# Side chains at a minibinder's interface with Prp

The target was the ribosomal processing cysteine protease Prp from Aneurinibacillus.

Target sequence: MITVQVKRRSDGTIEKITISGHAGSADYGRDLVCAAVSAISLGTVNAVELLLNVGLPARQGDSGFLEVKVPDDYAPELAEKVQLLLEGMIASLYSVAVSHDKYVRIADKLKY

Starting binder sequence: GAKVYFFMSNAKDDPFAKELVREIYEWLKEKYGLDSDDSTVTFSVSKFPDEDDDYYYYVVVVLVRVGGRSRFLFELFKKKK

Predicted structure:
């Protein structure tokens, strides 16, 4: 199970996104979903840097997770654009999760 | 060299996948220079069979972060069984 955890601030903006989980070696459906999740998530990290000239703090570990944090000290215009790109990432991952709920779960408790 | 990570990589231990990763890494090193202390390369390597069983397909997704620049690669490889 791939888990996408979205932590939001009290104002509903994204504070942190964590993507984790194991892809089974013999489950080809999971392998395709892993490729899709990787392309969406890594592609979005690249897009933020490419379009906005800001490198989001990203942390990775030996267990194969990706954590992306949004600093709270960005200027309002930059913060708004970063939020839009990351909401786009979540929306894209949700599209994968809707049709592949055996493999992807999105945990976003404060989503409206 | 850059710090290397694997993300969502079911095939990272596959011998052919290791060869692909090595070759892509050397190409990235030549093209972008991976010498800064904060350089990172993240690989996602997936393997699956062709429907007709003659081949394996490998999907390699790469994020390169070097000195405030990033690059995204999506590569497909085919290997006969």
């Amino acid at each position: 199970m791939i888990t996408v955890q979205v932590k939001r601030r009290s104002d509903g903006t994204i504070e942190k996104i964590t993507i984790s989980g194991h892809a089974g070696s013999a489950d080809y459906g999971r392998d395709l979903v892993c490729a899709a999740v990787s392309a969406i998530s890594l592609g979005t990290v690249n897009a933020v840097e490419l379009l906005l000239n800001v490198g989001l703090p990203a942390r990775q570990g030996d267990s194969g997770f990706l954590e992306v944090k949004v600093p709270d000290d960005y200027a309002p215009e930059l913060a708004e654009k970063v939020q839009l790109l990351l909401e786009g990432m979540i929306a894209s991952l949700y599209s994968v999760a809707v049709s592949h709920d055996k493999y992807v779960r999105i945990a976003d408790k404060l989503k409206y | 060299g850059a710090k290397v990570y694997f993300f969502m990589s079911n095939a990272k231990d596959d011998p052919f996948a290791k060869e692909l990763v090595r070759e892509i890494y050397e190409w990235l090193k030549e093209k972008y220079g991976l010498d800064s202390d904060d350089s990172t390369v993240t690989f996602s390597v997936s393997k699956f069979p062709d429907e007709d069983d003659d081949y394996y397909y490998y999907v390699v997704v790469v994020l390169v972060r070097v000195g405030g620049r990033s690059r995204f690669l999506f590569e497909l490889f085919k290997k006969k069984k």

All structures and outcomes here were predicted rather than measured, and real binding may differ.

## Strand 4 and the contacts around the binder's sheet

Round 1 made the swap S70→H, which was expected to hurt. On binder strand 4, serine had hydrogen-bonded to the target's helical N46 and E49 and rested against E49. With histidine, the binder could not be placed reliably on Prp. A ring may have been too bulky so close to the helix, and the starting sequence remained the working design.

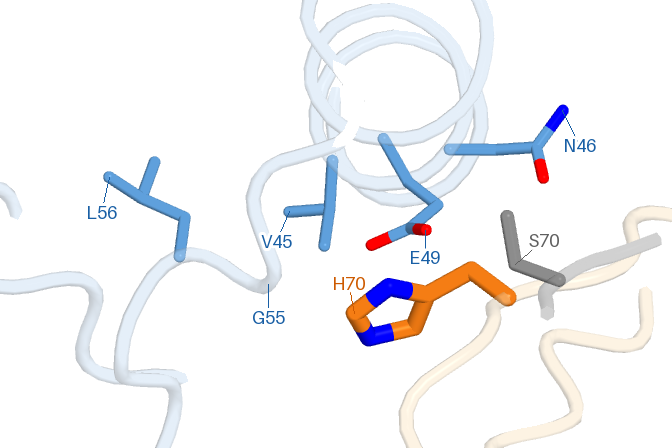
S70→H near target V45, N46 and E49, with the old side chain in gray, the new one in orange and target residues in blue. Throughout, dashed lines are the polar contacts of just the one model drawn; the text follows the consensus of the predictions, so the two can differ.

In round 2, F7→N made the modelled interface deteriorate sharply. The phenylalanine on binder strand 1 had nestled among target I19, S38, L42, F65 and L66, a largely hydrophobic pocket. The asparagine variant gave no trustworthy complex, probably because a short polar amide could not replace a large nonpolar ring there.

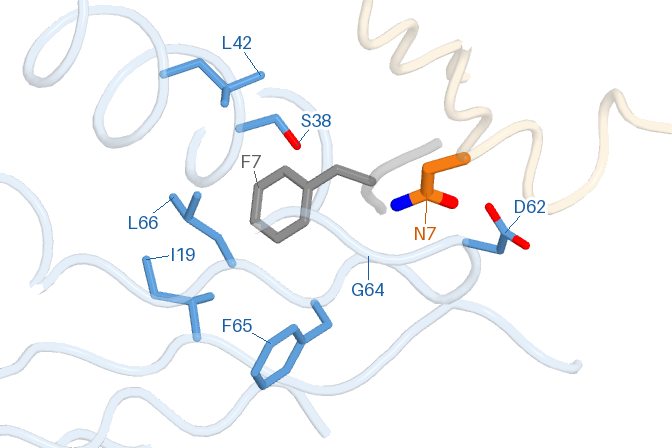
F7→N among target I19, S38, L42, F65 and L66.

With P49→F in round 3, the binder was predicted to bind more tightly. Both residues lay against target Y28 from a binder loop, but phenylalanine plausibly offered the tyrosine a broader, aromatic surface. Elsewhere, binder M8 gained contact with target V37 and S38, while binder V61 let go of S38. F49 entered the working design.

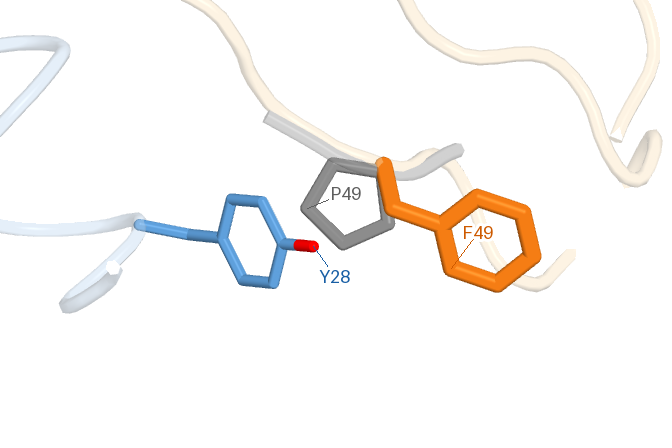
P49→F beside target Y28.

Round 4 combined R71→F/F72→M, and the modelled interface deteriorated. Binder position 71, which had only grazed target N46, now made a backbone hydrogen bond to it. M72 kept the ring's contacts with target L42, G43 and N46 but missed A39. Farther off, binder N10 lost its hydrogen bond to target D31, and binder E51 gained a salt bridge with target R30. Thinner coverage of the helix may have outweighed the gains, though neither swap was tested alone.

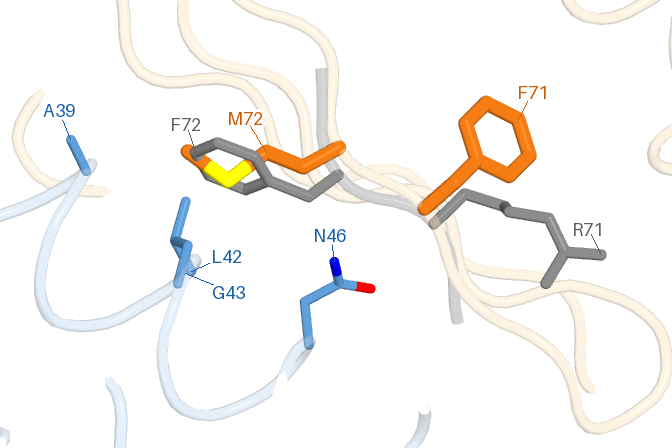
R71→F/F72→M against target A39, L42, G43 and N46.

## The binder's first strand and the following loop

F7→Q, in round 5, was expected to hurt badly. Of the target pocket that had surrounded phenylalanine, glutamine touched only L42, and the neighbouring binder residue M8 lost target S20. Glutamine's extra length over asparagine brought no rescue, suggesting that the pocket needed nonpolar bulk.

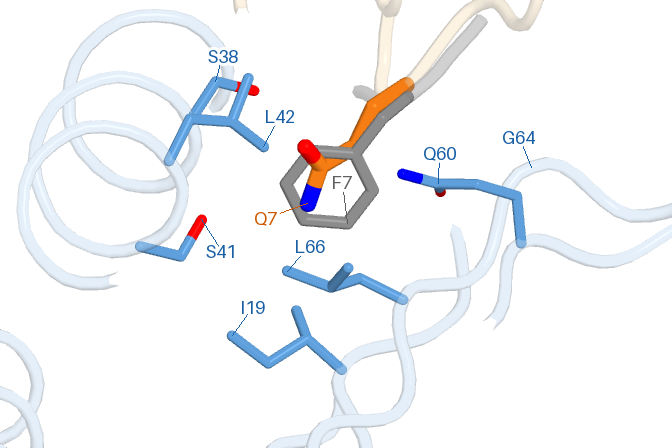
F7→Q with target I19, S38, L42 and L66.

The round 6 variant, M8→N/L73→F, was predicted to bind more weakly. The binder's methionine had stretched across target I2, S20, C34, V37 and S38. Asparagine stayed against C34 and hydrogen-bonded to its backbone and to S38, but gave up the rest. Binder position 73 had no lasting target contact in either form. The hydrogen bonds may not have repaid the lost packing, although F73 could also have affected the binder's fold.

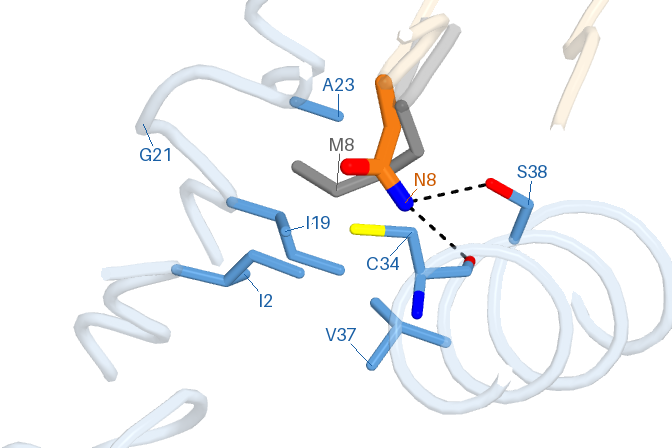
M8→N near target I2, C34, V37 and S38.

## Across strands 2, 3 and 4 of the binder

Round 7 tried K47→I and left the prediction essentially unchanged. On binder strand 2, lysine had only brushed target Y28 and D31, whereas isoleucine settled against Y28. However, binder F48 lost that same tyrosine, and binder M8 lost target V37 and S38 as binder V61 regained S38. Contacts seemed to have been merely redistributed, and K47 stayed.

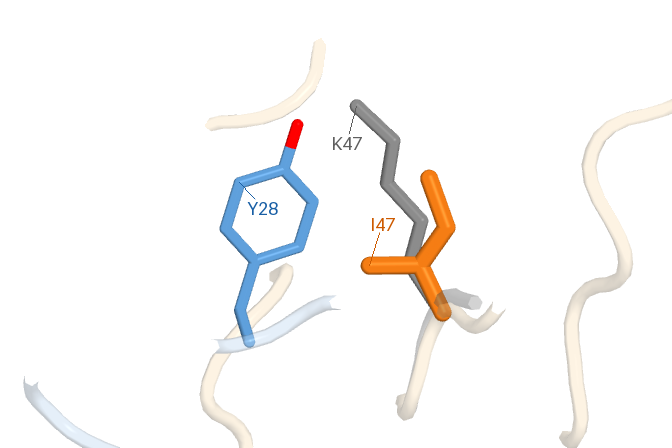
K47→I beside target Y28.

In round 8, L63→W improved the modelled interface. Leucine on binder strand 3 had touched target L42, V45 and N46, all in a helix. Tryptophan kept L42 and V45 and exchanged N46 for A58, on a target strand. Its broad indole ring probably helped by spanning helix and strand, even though binder F48 lost contact with target Y28. W63 joined F49 in the working design.

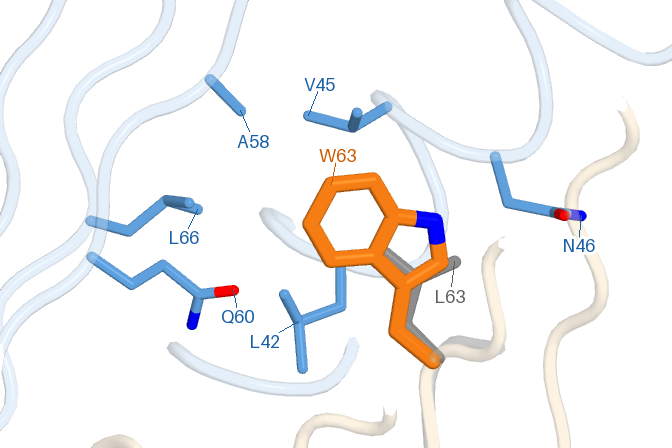
L63→W among target L42, V45, N46 and A58.

R69→K, the swap of round 9, was expected to make little difference. Both binder residues hydrogen-bonded to target E49 through the backbone, an interaction that need not depend on the side chain, and both carried a positive charge. Binder F49 lost its contact with target Y28 at no evident cost. The swap was not kept.

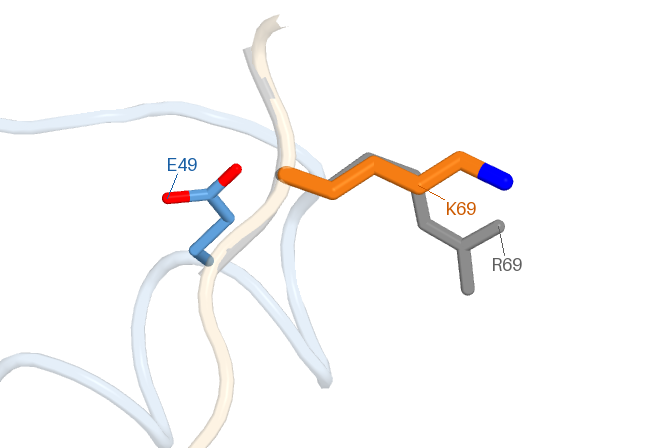
R69→K beside target E49.

After S70→T in round 10, predicted binding was about the same. Threonine preserved the hydrogen bond to target N46 and leaned on target E49 and L50, although a backbone hydrogen bond to E49 disappeared. Taken with the histidine result, this suggested that the position had room for an extra methyl group but not a ring. The working design retained S70.

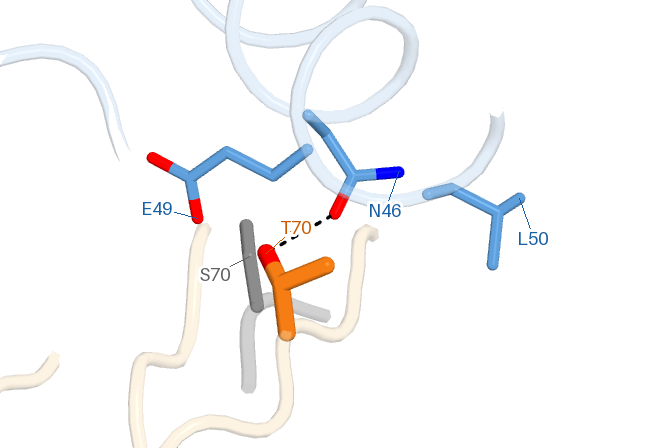
S70→T with target N46, E49 and L50.

## The target's hydrophobic pocket and its surroundings

Round 11 paired F6→A/F7→V, and the binder was predicted to bind far more weakly. Binder position 6 only skimmed target G64 before and after. V7 rested on G64 and reached none of phenylalanine's pocket partners, while binder M8 shifted from target S20 and C34 toward L42. Valine was hydrophobic but apparently too short for the pocket, though A6 may have shared the blame.

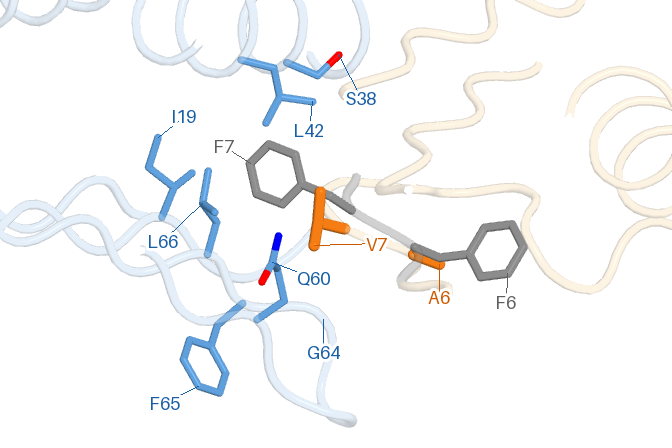
F6→A/F7→V near target I19, L42, G64, F65 and L66.

The modelled interface held roughly steady under R65→L in round 12. Arginine on binder strand 3 had hydrogen-bonded to the backbone of target L56, whereas leucine found no consistent partner. A new salt bridge between binder R69 and target E49 may have compensated, or the original bond may have mattered little. R65 remained.

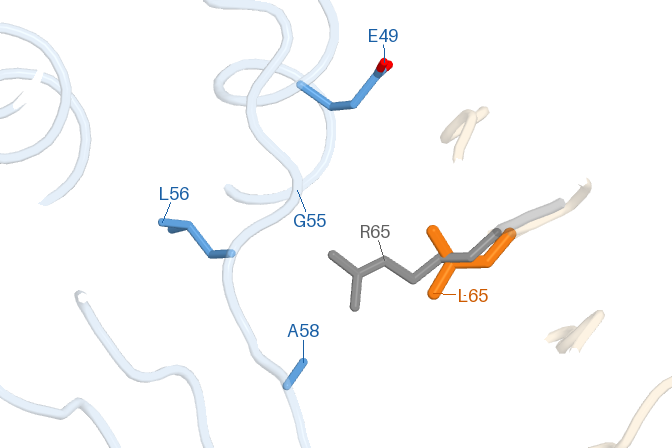
R65→L near target E49, G55, L56 and A58.

Round 13 introduced F7→V/F49→Y, a combination expected to hurt. Again valine met target G64 instead of filling the pocket, and binder M8 came away from target I2, S20 and C34. The binder's new Y49 made only glancing contact with target Y28. The repeated emptying of the pocket pointed toward V7. The setback was smaller than in round 11, but the contacts did not show why.

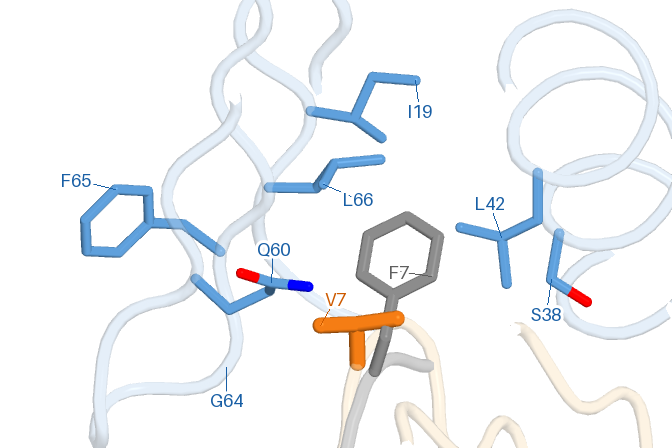
F7→V with target I19, S38, L42, G64 and L66.

With W63→M/F77→K in round 14, the modelled interface deteriorated greatly. Methionine still met target L42 and V45 but fell short of A58, and binder F49 lost target Y28. Position 77, on binder strand 4, had no regular contact with Prp as either residue. Losing the tryptophan's reach probably contributed, but a charge replacing F77 might also have unsettled the binder itself.

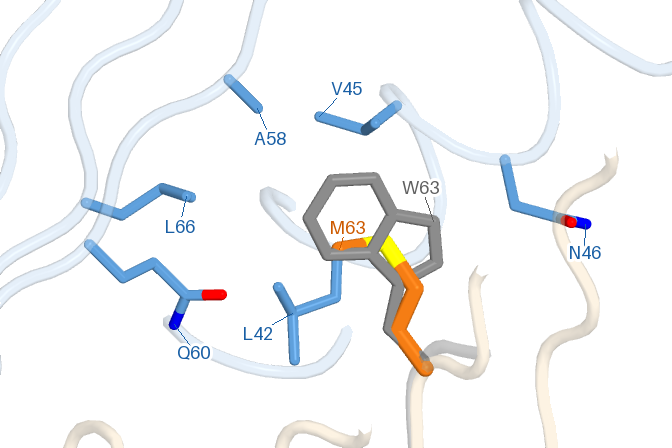
W63→M among target L42, V45, N46 and A58.

In round 15, F6→L weakened predicted binding. Both side chains scarcely reached target G64. Elsewhere, binder N10 lost its hydrogen bond to target D31, while binder M8 gained target G21 and binder S46 gained target A35. These mixed changes did not clearly explain the result. F6 may have acted indirectly, steadying the strand that carried F7.

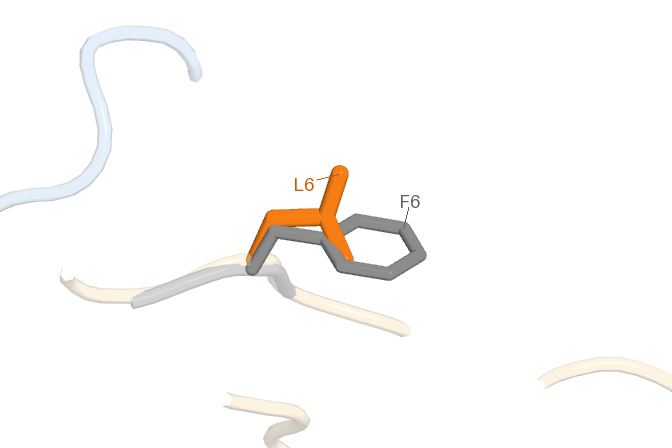
F6→L on the binder, with no target residue near enough to be drawn.

F6→K/F49→P, tested in round 16, was expected to hurt severely. No dependable arrangement of the complex emerged, so new contacts could not be read. Restoring proline removed the binder's aromatic partner for target Y28, reversing round 3, while lysine put a charge where even leucine had been unfavourable. Both swaps plausibly contributed.

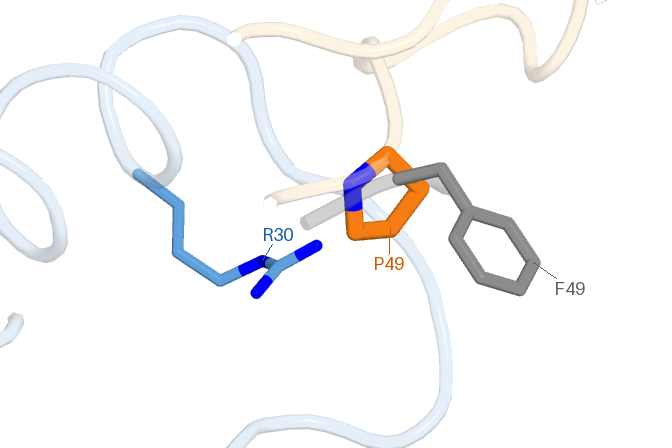
F49→P near target R30, with the old binder laid onto the new pose.

## The binder's position 8 loop and the face against the target helix

Round 17 made the swap M8→E, and predicted binding became much weaker. Methionine had contacted target I2, S20, C34 and S38. Glutamate kept only the packing against I2 and added a backbone hydrogen bond to S38. The likely problem was a carboxylate partly shielded from water without a positive partner. Gains elsewhere, including a hydrogen bond from binder S46 to the backbone of target A35, did not make up for the swap.

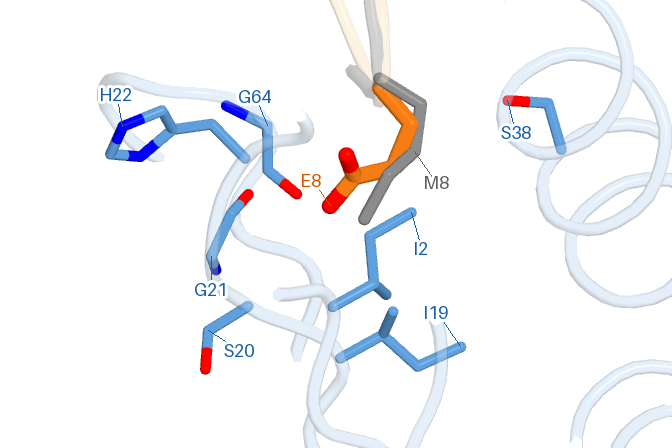
M8→E near target I2, S20, G21 and S38.

In round 18, M8→L/K31→E was expected to help. Leucine held on to target I2 and C34 and exchanged S20 and S38 for V37, while binder V61 picked up S38. Position 31, on the binder's first helix, made no sustained target contact with either charge. A compact hydrophobic side chain suited to nonpolar neighbours offered one explanation, but an indirect effect of E31 could not be excluded. Both swaps entered the working design.

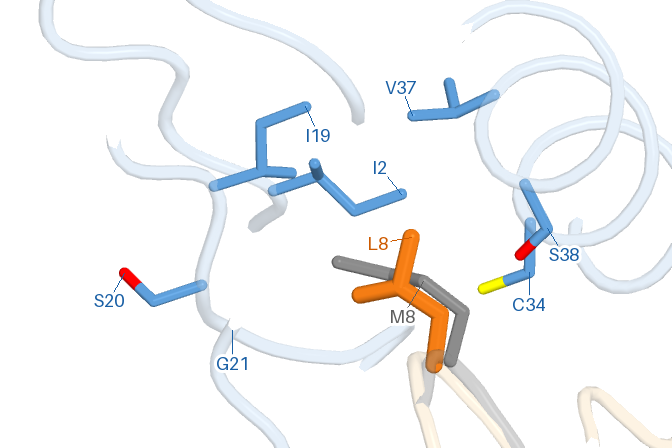
M8→L among target I2, S20, C34, V37 and S38.

Round 19 brought W63→F/F72→L, and the modelled interface deteriorated. F63 touched target L42, V45 and N46, as the original leucine had, without reaching A58. L72 lost target A39, as methionine had in round 4. Binder R71 also lost its backbone hydrogen bond to target N46, and binder S70 its packing against target E49. Either smaller side chain could have loosened the fit, and neither was kept.

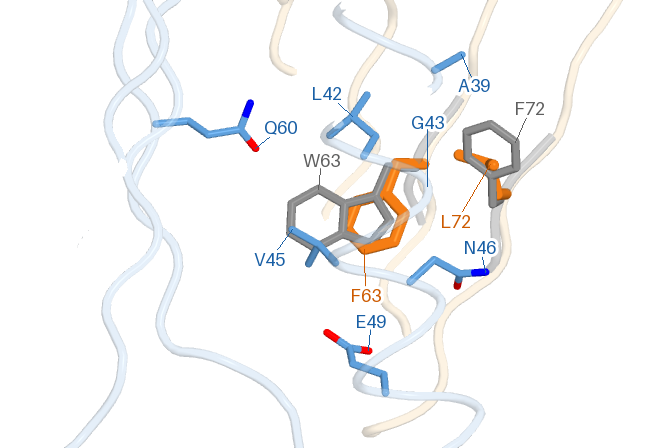
W63→F/F72→L against target A39, L42, G43, V45 and N46.

## The interface as a whole

The best design came from round 18 and carried M8→L/K31→E/P49→F/L63→W relative to the start. It was predicted to bind far more tightly than the starting binder, with a confidently modelled interface.

Final binder sequence: GAKVYFFLSNAKDDPFAKELVREIYEWLKEEYGLDSDDSTVTFSVSKFFDEDDDYYYYVVVVWVRVGGRSRFLFELFKKKK

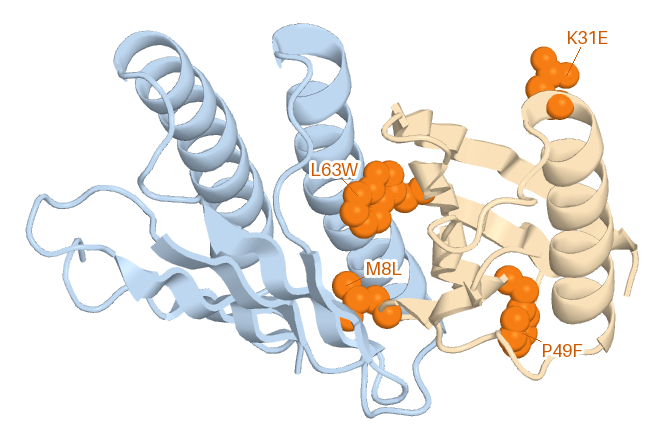
The whole final complex, with the target in pale blue, the binder in pale orange and the side chains that differ from the start as orange spheres.

The predictions favored a binder that laid large nonpolar side chains around target L42. Binder F7 filled the pocket formed with target I19, S38, F65 and L66, and every variant lacking it fared worse. Binder W63 bridged target L42 and V45 to A58. Binder F72 covered target A39, L42, G43 and N46, although its replacements were tested only alongside other swaps. In the binder's loops, the preferred choices were leucine or methionine at position 8, against target I2 and C34, and phenylalanine at position 49, against target Y28.

Polar contacts accompanied this packing. Binder N10 and S46 hydrogen-bonded to target D31, binder S44 to target S38, and binder T42 to target Q60, though none of these was varied. Binder position 70 suited a small hydroxyl side chain facing target N46, while positions 47, 65 and 69 tolerated the swaps tried.

The predictions argued against polar or short side chains at binder position 7, an amide or a negative charge at 8, and histidine at 70. They also favored keeping the large rings at 63 and 72, and leaving F6 in place even though it hardly met the target.